# Mutating a nanobody against the VHS domain of Target of Myb protein 1

Our target was the VHS domain of Target of Myb protein 1 from *Dictyostelium discoideum*.

Target sequence: ATNELLIQTDWTTVLQISDILNRDPIHARGVVRQVTKKLKDRSRVILLALELADSLLQNCHCTHVYFAERTFQTELCRLIMNKKTKLNVKEKTLEIVESWGNAFQARHDVPGFYETYSFIKRSGYKFP

Starting nanobody, numbered sequentially rather than by an antibody scheme: QGQLVESGGGLVQPGGSLRLSCADAGDSYDISVMAWYRQAPGKERELVARIFNESNILYADFVKGRFTISRDNAKSTLYLQMNSLKPEDTAMYYCARLVLSGTPGGNDYWGQGTRVTVSA

The predicted pose of the binder on its target:
């Protein structure tokens, strides 16, 4: 179910997942965990997983705490810092880290977004 | 403990070499990066080089080809080999452990710095 959704990132699928999560937030941790797992896949799957994560974060408030957790944010850092990461994946990941860090700078309940942005910036990476 | 102590700075002529050392560069289970920063008088602190692991190293544009960052895990020591030194390299050099903190109040660790002076 979740794996097929990550392979095919269309608006209908994102809306269906978002609707389910907004009605029953107990599933949010599991969905974020599956997205996190797909960040360790091949580059095409990683790009789809990043797009899905960004869409879920925008549409589903209940996912914020789980995306902000160390486990997910560490995988974003690993994508950026791994020399073998394809350029397009690295650029997409940097865009997300910057976007989430800026958007959530004032959200003290989910500090992981800004802390990841700050860590990557301090480590000398430039954002596209 | 996490205390960082730099050494190896000094006065050197242009074109010379120095090797900076940083003791107590321990690892953690959290993602972290060891780095050298420098701060010249009247300027902001800037990254010189950083190392995530032995195969993931980044150098600032101004130092590529002249400086080499490395780590001796057996001695828990971070190094910066500086060759072909220029007067523009004159600065206080700081060792740092940059950490991805999952909690408020988590902070990077910094040494007190070691001075490098490049002049005739």
């Amino acid at each position: 179910a979740t794996n097929e959704l990550l392979i095919q990132t269309d608006w209908t699928t994102v809306l269906q997942i978002s609707d389910i999560l907004n009605r029953d937030p107990i599933h949010a941790r599991g969905v974020v965990r599956q997205v996190t797992k797909k960040l360790k896949d091949r580059s095409r799957v990683i790009l789809l997983a990043l797009e899905l994560a960004d869409s879920l974060l925008q549409n589903c408030h209940c996912t914020h705490v789980y995306f902000a957790e160390r486990t997910f944010q560490t995988e974003l850092c690993r994508l950026i810092m791994n020399k073998k990461t394809k350029l397009n994946v690295k650029e997409k990941t940097l865009e997300i880290v910057e976007s989430w860090g800026n958007a959530f700078q004032a959200r003290h309940d989910v500090p992981g977004f800004y802390e990841t942005y700050s860590f990557i910036k301090r480590s000398g990476y430039k954002f596209p | 403990q996490g205390q960082l102590v730099e050494s190896g700075g000094g006065l050197v002529q242009p074109g010379g070499s120095l090797r900076l050392s940083c003791a107590d560069a321990g690892d953690s289970y959290d993602i972290s990066v060891m780095a050298w920063y420098r701060q010249a008088p009247g300027k902001e602190r800037e990254l010189v080089a950083r190392i995530f692991n032995e195969s993931n190293i980044l150098y600032a544009d101004f130092v590529k080809g002249r400086f080499t960052i490395s780590r001796d895990n057996a001695k828990s020591t971070l190094y910066l080999q500086m060759n072909s030194l220029k007067p523009e390299d004159t600065a206080m050099y700081y060792c740092a452990r940059l950490v991805l903190s999952g909690t408020p109040g988590g902070n990077d660790y910094w040494g007190q710095g070691t001075r490098v002076t490049v002049s005739a």

Every structure and outcome here came from a model's prediction, not from an experiment.

## Val99Glu/Thr103Tyr

Let's begin in the nanobody's CDR3, where the Val99 backbone hydrogen-bonded to target Arg122 and Thr103 grazed target Glu115. The Val99Glu/Thr103Tyr variant showed poorer predicted binding than the starting design. It had no reliable pose, so contacts could not tell us why.

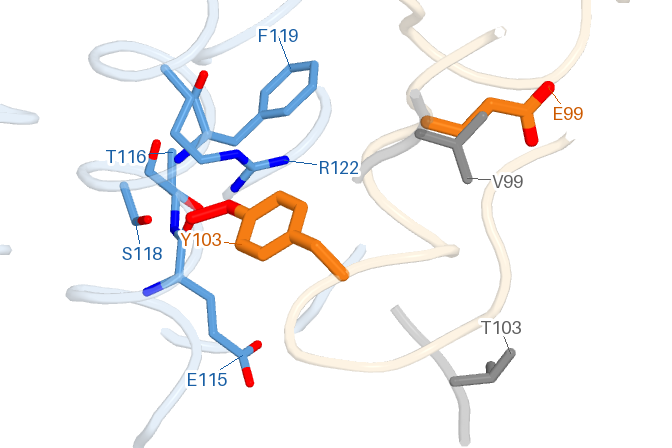
Val99Glu/Thr103Tyr near target Glu115 and Arg122, with the old binder laid onto the new pose, old side chains in gray, new ones in orange and target residues in blue. The close-ups each come from a single predicted structure, whose polar contacts are dashed; the discussion ignores those that don't recur across predictions.

## Asn56Gln/Leu58His

Over in CDR2, Asn56 lay against target Met81 and hydrogen-bonded to its backbone, while Leu58 rested on target Gly124. Asn56Gln/Leu58His appeared to impair modelled binding. The new side chains could not be placed with confidence.

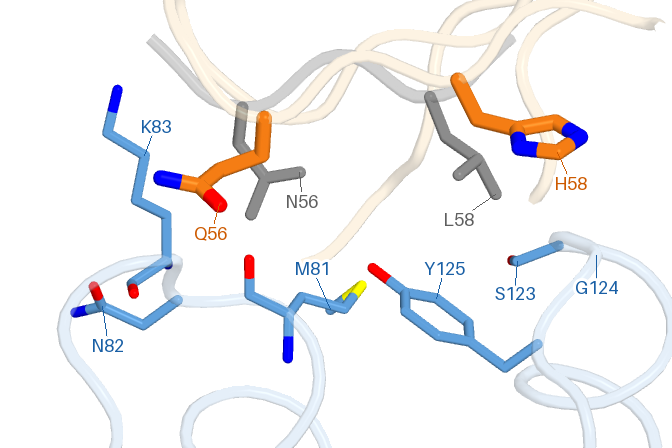
Asn56Gln/Leu58His beside target Met81, Gly124 and Tyr125.

## Leu100Phe/Ser101Leu/Thr103Ser

Back in CDR3, Leu100 sat against target Arg70, Thr116 and Phe119. Ser101 brushed target Arg70 and Glu115, and Thr103 just reached the latter. Versus the starting design, this variant was predicted to be the weaker binder. Its pose was uncertain, and no single mutation could be blamed.

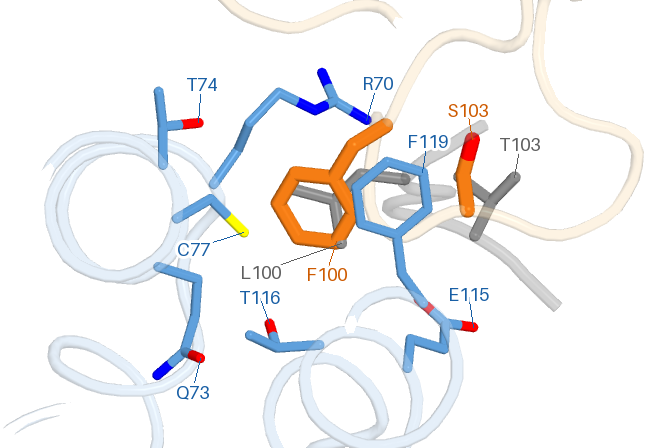
Leu100Phe and Thr103Ser with target Arg70, Glu115 and Phe119.

## Asn56Phe/Leu100Tyr/Thr103Asn

Here aromatic rings replaced Asn56, beside target Met81, and Leu100, beside target Phe119, while the peripheral Thr103 became asparagine. The variant showed poorer computed binding. No dependable pose emerged, although losing the hydrogen-bonding side chain at 56 may have contributed.

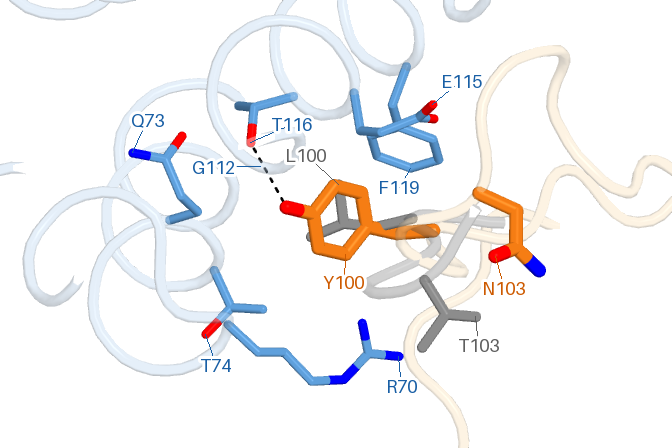
Leu100Tyr and Thr103Asn with target Arg70, Glu115 and Phe119.

## Asp30Glu/Val33Phe

Now to CDR1, where Asp30 formed a salt bridge with target Arg70 and Val33 touched target Phe119. Asp30Glu/Val33Phe appeared to have little effect on predicted binding. Its placement was unresolved, and the starting design stayed.

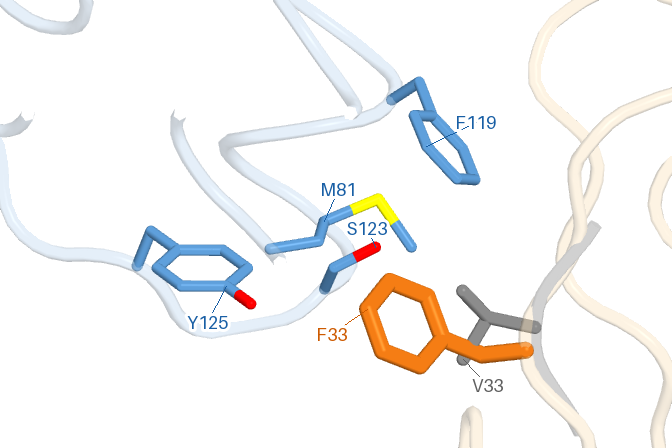
Val33Phe near target Met81, Phe119 and Tyr125.

## Asp30Glu/Leu98Tyr/Gly102Gln

The same lengthening of Asp30 came with two CDR3 mutations. Leu98 had leaned on target Arg122, and Gly102 had skimmed target Arg70 and Glu115. Against the starting design, this variant was probably the weaker binder in the model. Without a trustworthy pose, the cause remained open.

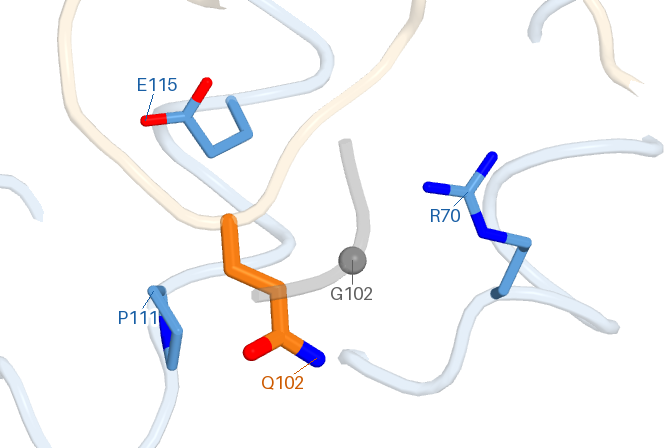
Gly102Gln near target Arg70, Pro111 and Glu115.

## Ser55Asp/Leu100Phe/Ser101Leu

In CDR2, the Ser55 backbone hydrogen-bonded to target Lys83. Its mutation joined those of Leu100 and Ser101, both next to target Arg70. The variant showed poorer predicted binding, and its geometry was too uncertain to interpret.

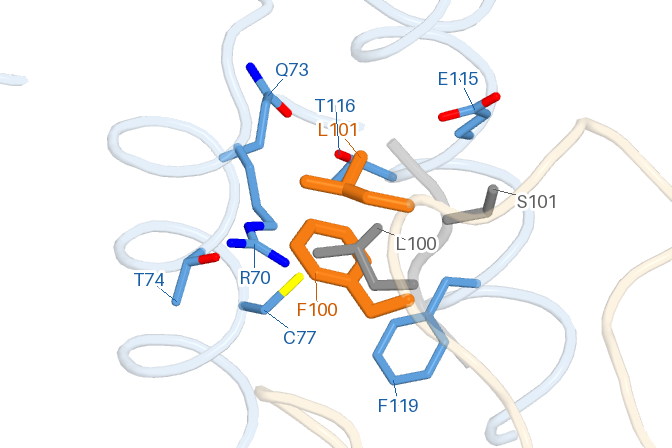
Leu100Phe and Ser101Leu with target Arg70, Thr116 and Phe119.

## Ser101Leu/Thr103Gly/Pro104Ser

These CDR3 positions lay at the margin: Ser101 and Thr103 lightly touched target Glu115, and Pro104 had no lasting contact. Ser101Leu/Thr103Gly/Pro104Ser appeared to impair computed binding. Adding glycine and removing proline might have loosened the loop, but there was no reliable pose to check.

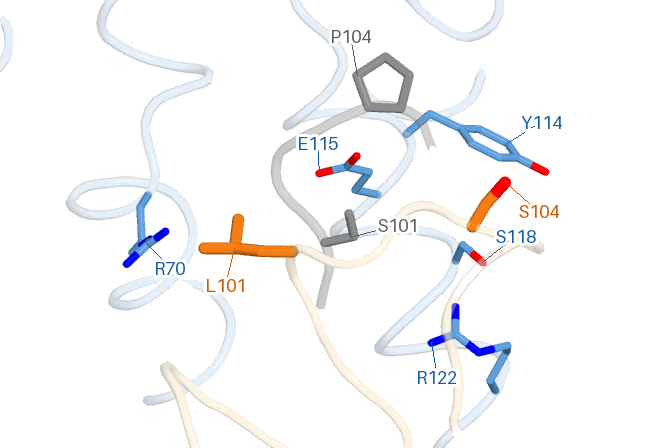
Pro104Ser and Ser101Leu near target Arg70, Tyr114 and Glu115, with the old binder laid onto the new pose.

## Ser55Asp/Asn56Asp/Leu100Phe

Recall that Ser55 and Asn56 hydrogen-bonded to target Lys83 and Met81, respectively, and Leu100 met target Arg70, Thr116 and Phe119. Versus the starting design, this variant was predicted to be the stronger binder, and it became the best design so far.

Phe100 kept the leucine's partners, added target Gln73, Thr74, Cys77 and Glu115, and hydrogen-bonded through its backbone to target Arg70. Asp55 lay against target Lys83, and Asp56 hydrogen-bonded to target Tyr125. Elsewhere, binder Ile31 gained target Thr74 and Met81, while binder Val99 lost its bond to target Arg122.

You might credit the larger ring, but Ser55Asp and Leu100Phe had already fared worse together alongside Ser101Leu. The difference presumably lay in gaining Asp56, keeping Ser101, or both.

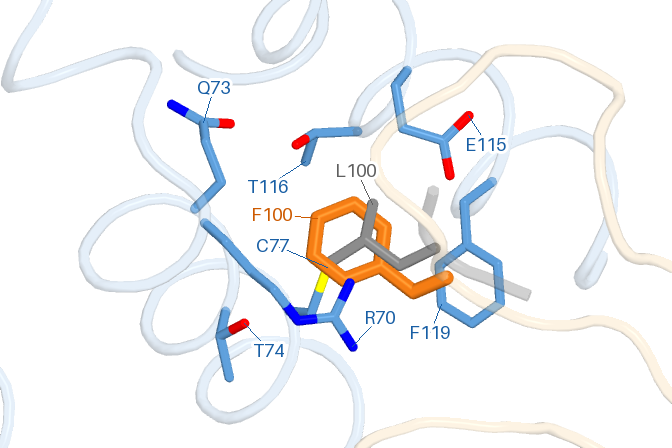
Leu100Phe among target Arg70, Gln73, Cys77, Thr116 and Phe119.

## Glu54Leu/Pro104Glu

In this new background, Glu54 in CDR2 had no steady partner, while Pro104 rested on target Tyr114 and Glu115. The Glu54Leu/Pro104Glu variant showed better predicted binding and was carried forward.

Leu54 had no steady partner either, and Glu104 only grazed target Glu115. In the binder's backbone, Val99 regained its bond to target Arg122, and Ser101 lost one to target Glu115. These contacts did not readily explain the gain.

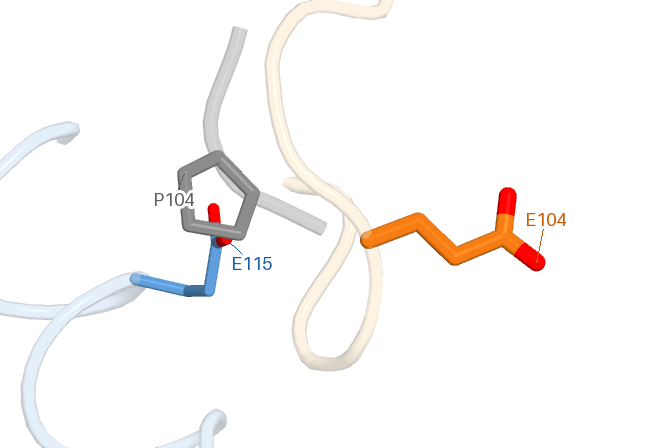
Pro104Glu near target Glu115, with the old binder laid onto the new pose.

## Glu104Ser

Next, Glu104, with its faint touch on target Glu115, was changed alone. Glu104Ser appeared to have essentially no effect on modelled binding and was not kept. Ser104 brushed target Pro111 and Glu115, and the backbone of binder Gly106 bonded to that glutamate. A charge at 104 seemed dispensable.

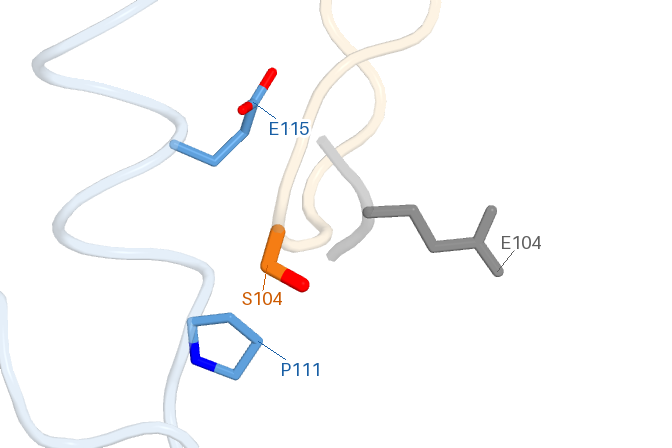
Glu104Ser beside target Pro111 and Glu115.

## Asp30Arg/Thr103Ser

What about reversing the charge of Asp30, the partner of target Arg70, while trimming Thr103 near target Pro111 and Glu115? Versus the best design so far, this variant was predicted to bind about equally well, and it was set aside.

Arg30 scarcely reached target Arg70, and Ser103 made only glancing contacts. However, binder Glu104 took over the salt bridge to Arg70, which may have compensated.

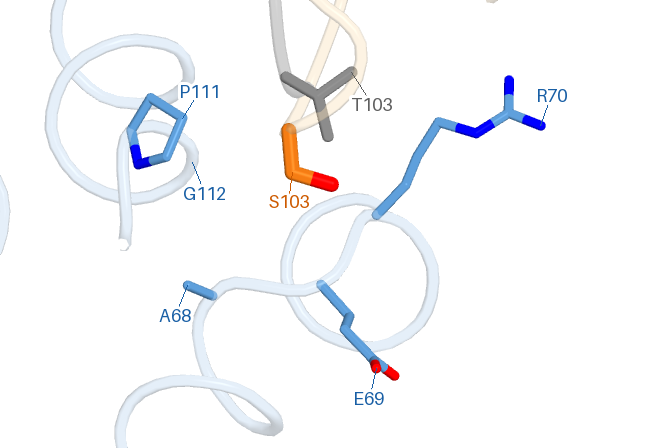
Thr103Ser near target Ala68, Glu69, Arg70, Pro111 and Gly112.

## Ile31Tyr

Ile31 in CDR1 nestled among target Thr74, Cys77, Met81 and Phe119. The Ile31Tyr variant showed poorer computed binding and was dropped.

Tyr31 kept target Thr74 and hydrogen-bonded to target Arg78, but lost the other three partners. It was probably too bulky for that hydrophobic patch, and a new hydrogen bond apparently could not repay the lost packing.

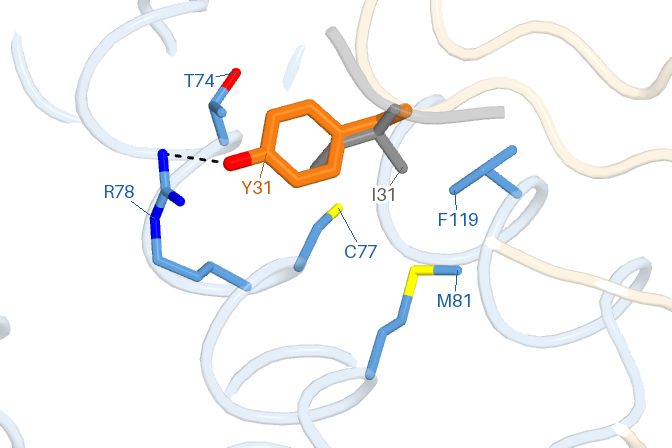
Ile31Tyr with target Thr74, Cys77, Arg78, Met81 and Phe119.

## Phe52Tyr

Phe52 in CDR2 lay against target Met81. Phe52Tyr appeared to improve predicted binding and was kept. The tyrosine touched the same methionine, so the contacts offered no explanation, though a more polar group may have suited this spot.

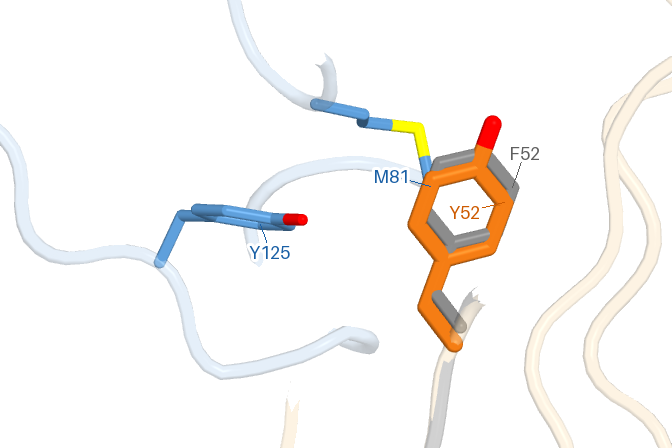
Phe52Tyr beside target Met81 and Tyr125.

## Asp30Arg/Tyr52Thr/Leu58Gly

At this point Asp30 still paired with target Arg70, Tyr52 rested on target Met81, and Leu58 only skimmed target Gly124. Versus the best design so far, this variant was predicted to be a far stronger binder, and all three mutations were retained.

Thr52 stayed against target Met81 and hydrogen-bonded to its backbone, while Arg30 and Gly58 made no stable contacts. Notice that binder Leu54 now reached target Arg78, Met81 and Asn82. Smaller side chains plausibly let CDR2 settle closer, although none of these mutations was tested alone.

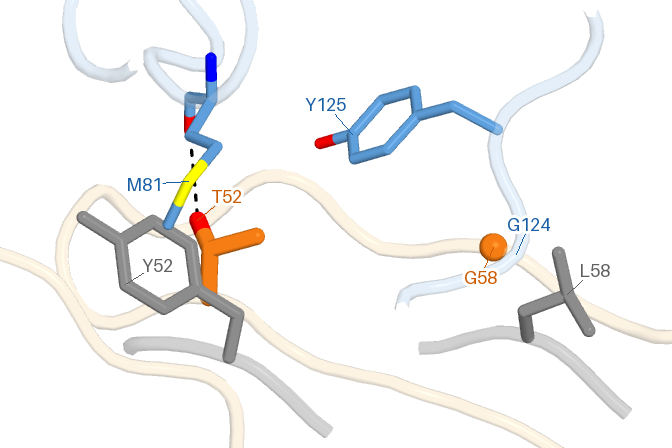
Tyr52Thr and Leu58Gly near target Met81, Gly124 and Tyr125.

## Ser101Leu/Asn107Ile

In CDR3, Ser101 grazed target Arg70, and Asn107 had no persistent contact. The Ser101Leu/Asn107Ile variant showed slightly better predicted binding and was kept.

Neither new side chain gained a partner, but binder Val33 and Leu98 now met target Phe119, while Phe100 lost target Thr74. The small benefit was probably indirect. Ser101Leu had earlier appeared only in losing variants, so the surrounding sequence likely mattered.

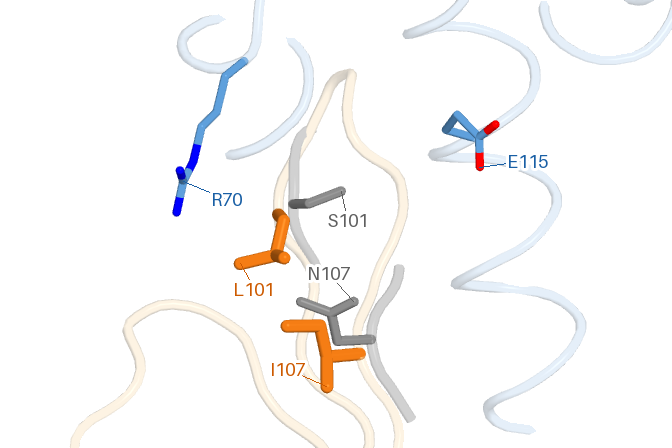
Ser101Leu/Asn107Ile with target Arg70 and Glu115.

## What this target wants from a binder

The best design overall carried Asp30Arg/Phe52Thr/Glu54Leu/Ser55Asp/Asn56Asp/Leu58Gly/Leu100Phe/Ser101Leu/Pro104Glu/Asn107Ile. Its interface was confidently modelled, and its predicted binding was far better than that of the starting design.

Final sequence: QGQLVESGGGLVQPGGSLRLSCADAGDSYRISVMAWYRQAPGKERELVARITNLDDIGYADFVKGRFTISRDNAKSTLYLQMNSLKPEDTAMYYCARLVFLGTEGGIDYWGQGTRVTVSA

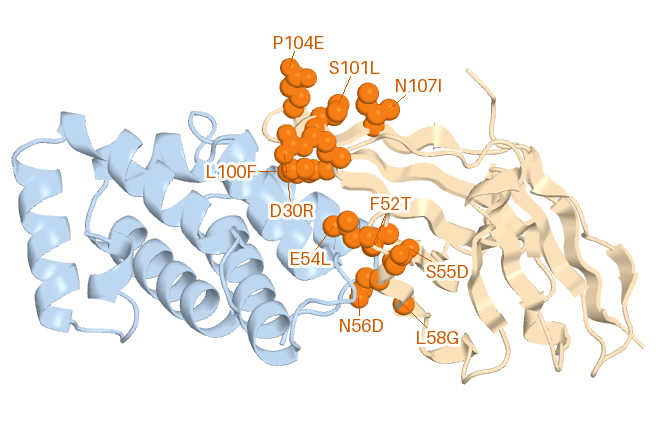
The whole final complex, with the target in pale blue, the binder in pale orange and side chains that differ from the start as orange spheres.

So what should you take away? First, the predictions favored hydrophobic packing on the target's helices around Cys77, Met81 and Phe119, supplied by binder Ile31, Val33, Leu98 and Phe100. Position 31 preferred a branched aliphatic side chain to tyrosine, while phenylalanine at 100 came through only in combination.

Second, they favored a close-fitting CDR2: a small hydrogen-bonding residue at 52, leucine at 54, aspartates at 55 and 56, and glycine at 58. The acids suited the nearby lysines, with Asp55 against target Lys83 and Asp56 ending up salt-bridged to target Lys90 and hydrogen-bonded to target Tyr125. These residues arrived in groups, so their individual shares remained uncertain.

Third, the favored design had polar anchors that were never varied. Binder Tyr37 bonded to the backbone of target Arg122, and binder Asp108 and Asp61 formed salt bridges with target Arg122 and Lys126, respectively. Acids at binder positions 30 and 104 each seemed replaceable.

As for what to avoid, the predictions argued against trading the hydrophobic fit at 31 for a hydrogen bond. More tentatively, they disfavored combinations containing glutamine or phenylalanine at 56, glutamate at 99, or tyrosine at 98 or 100.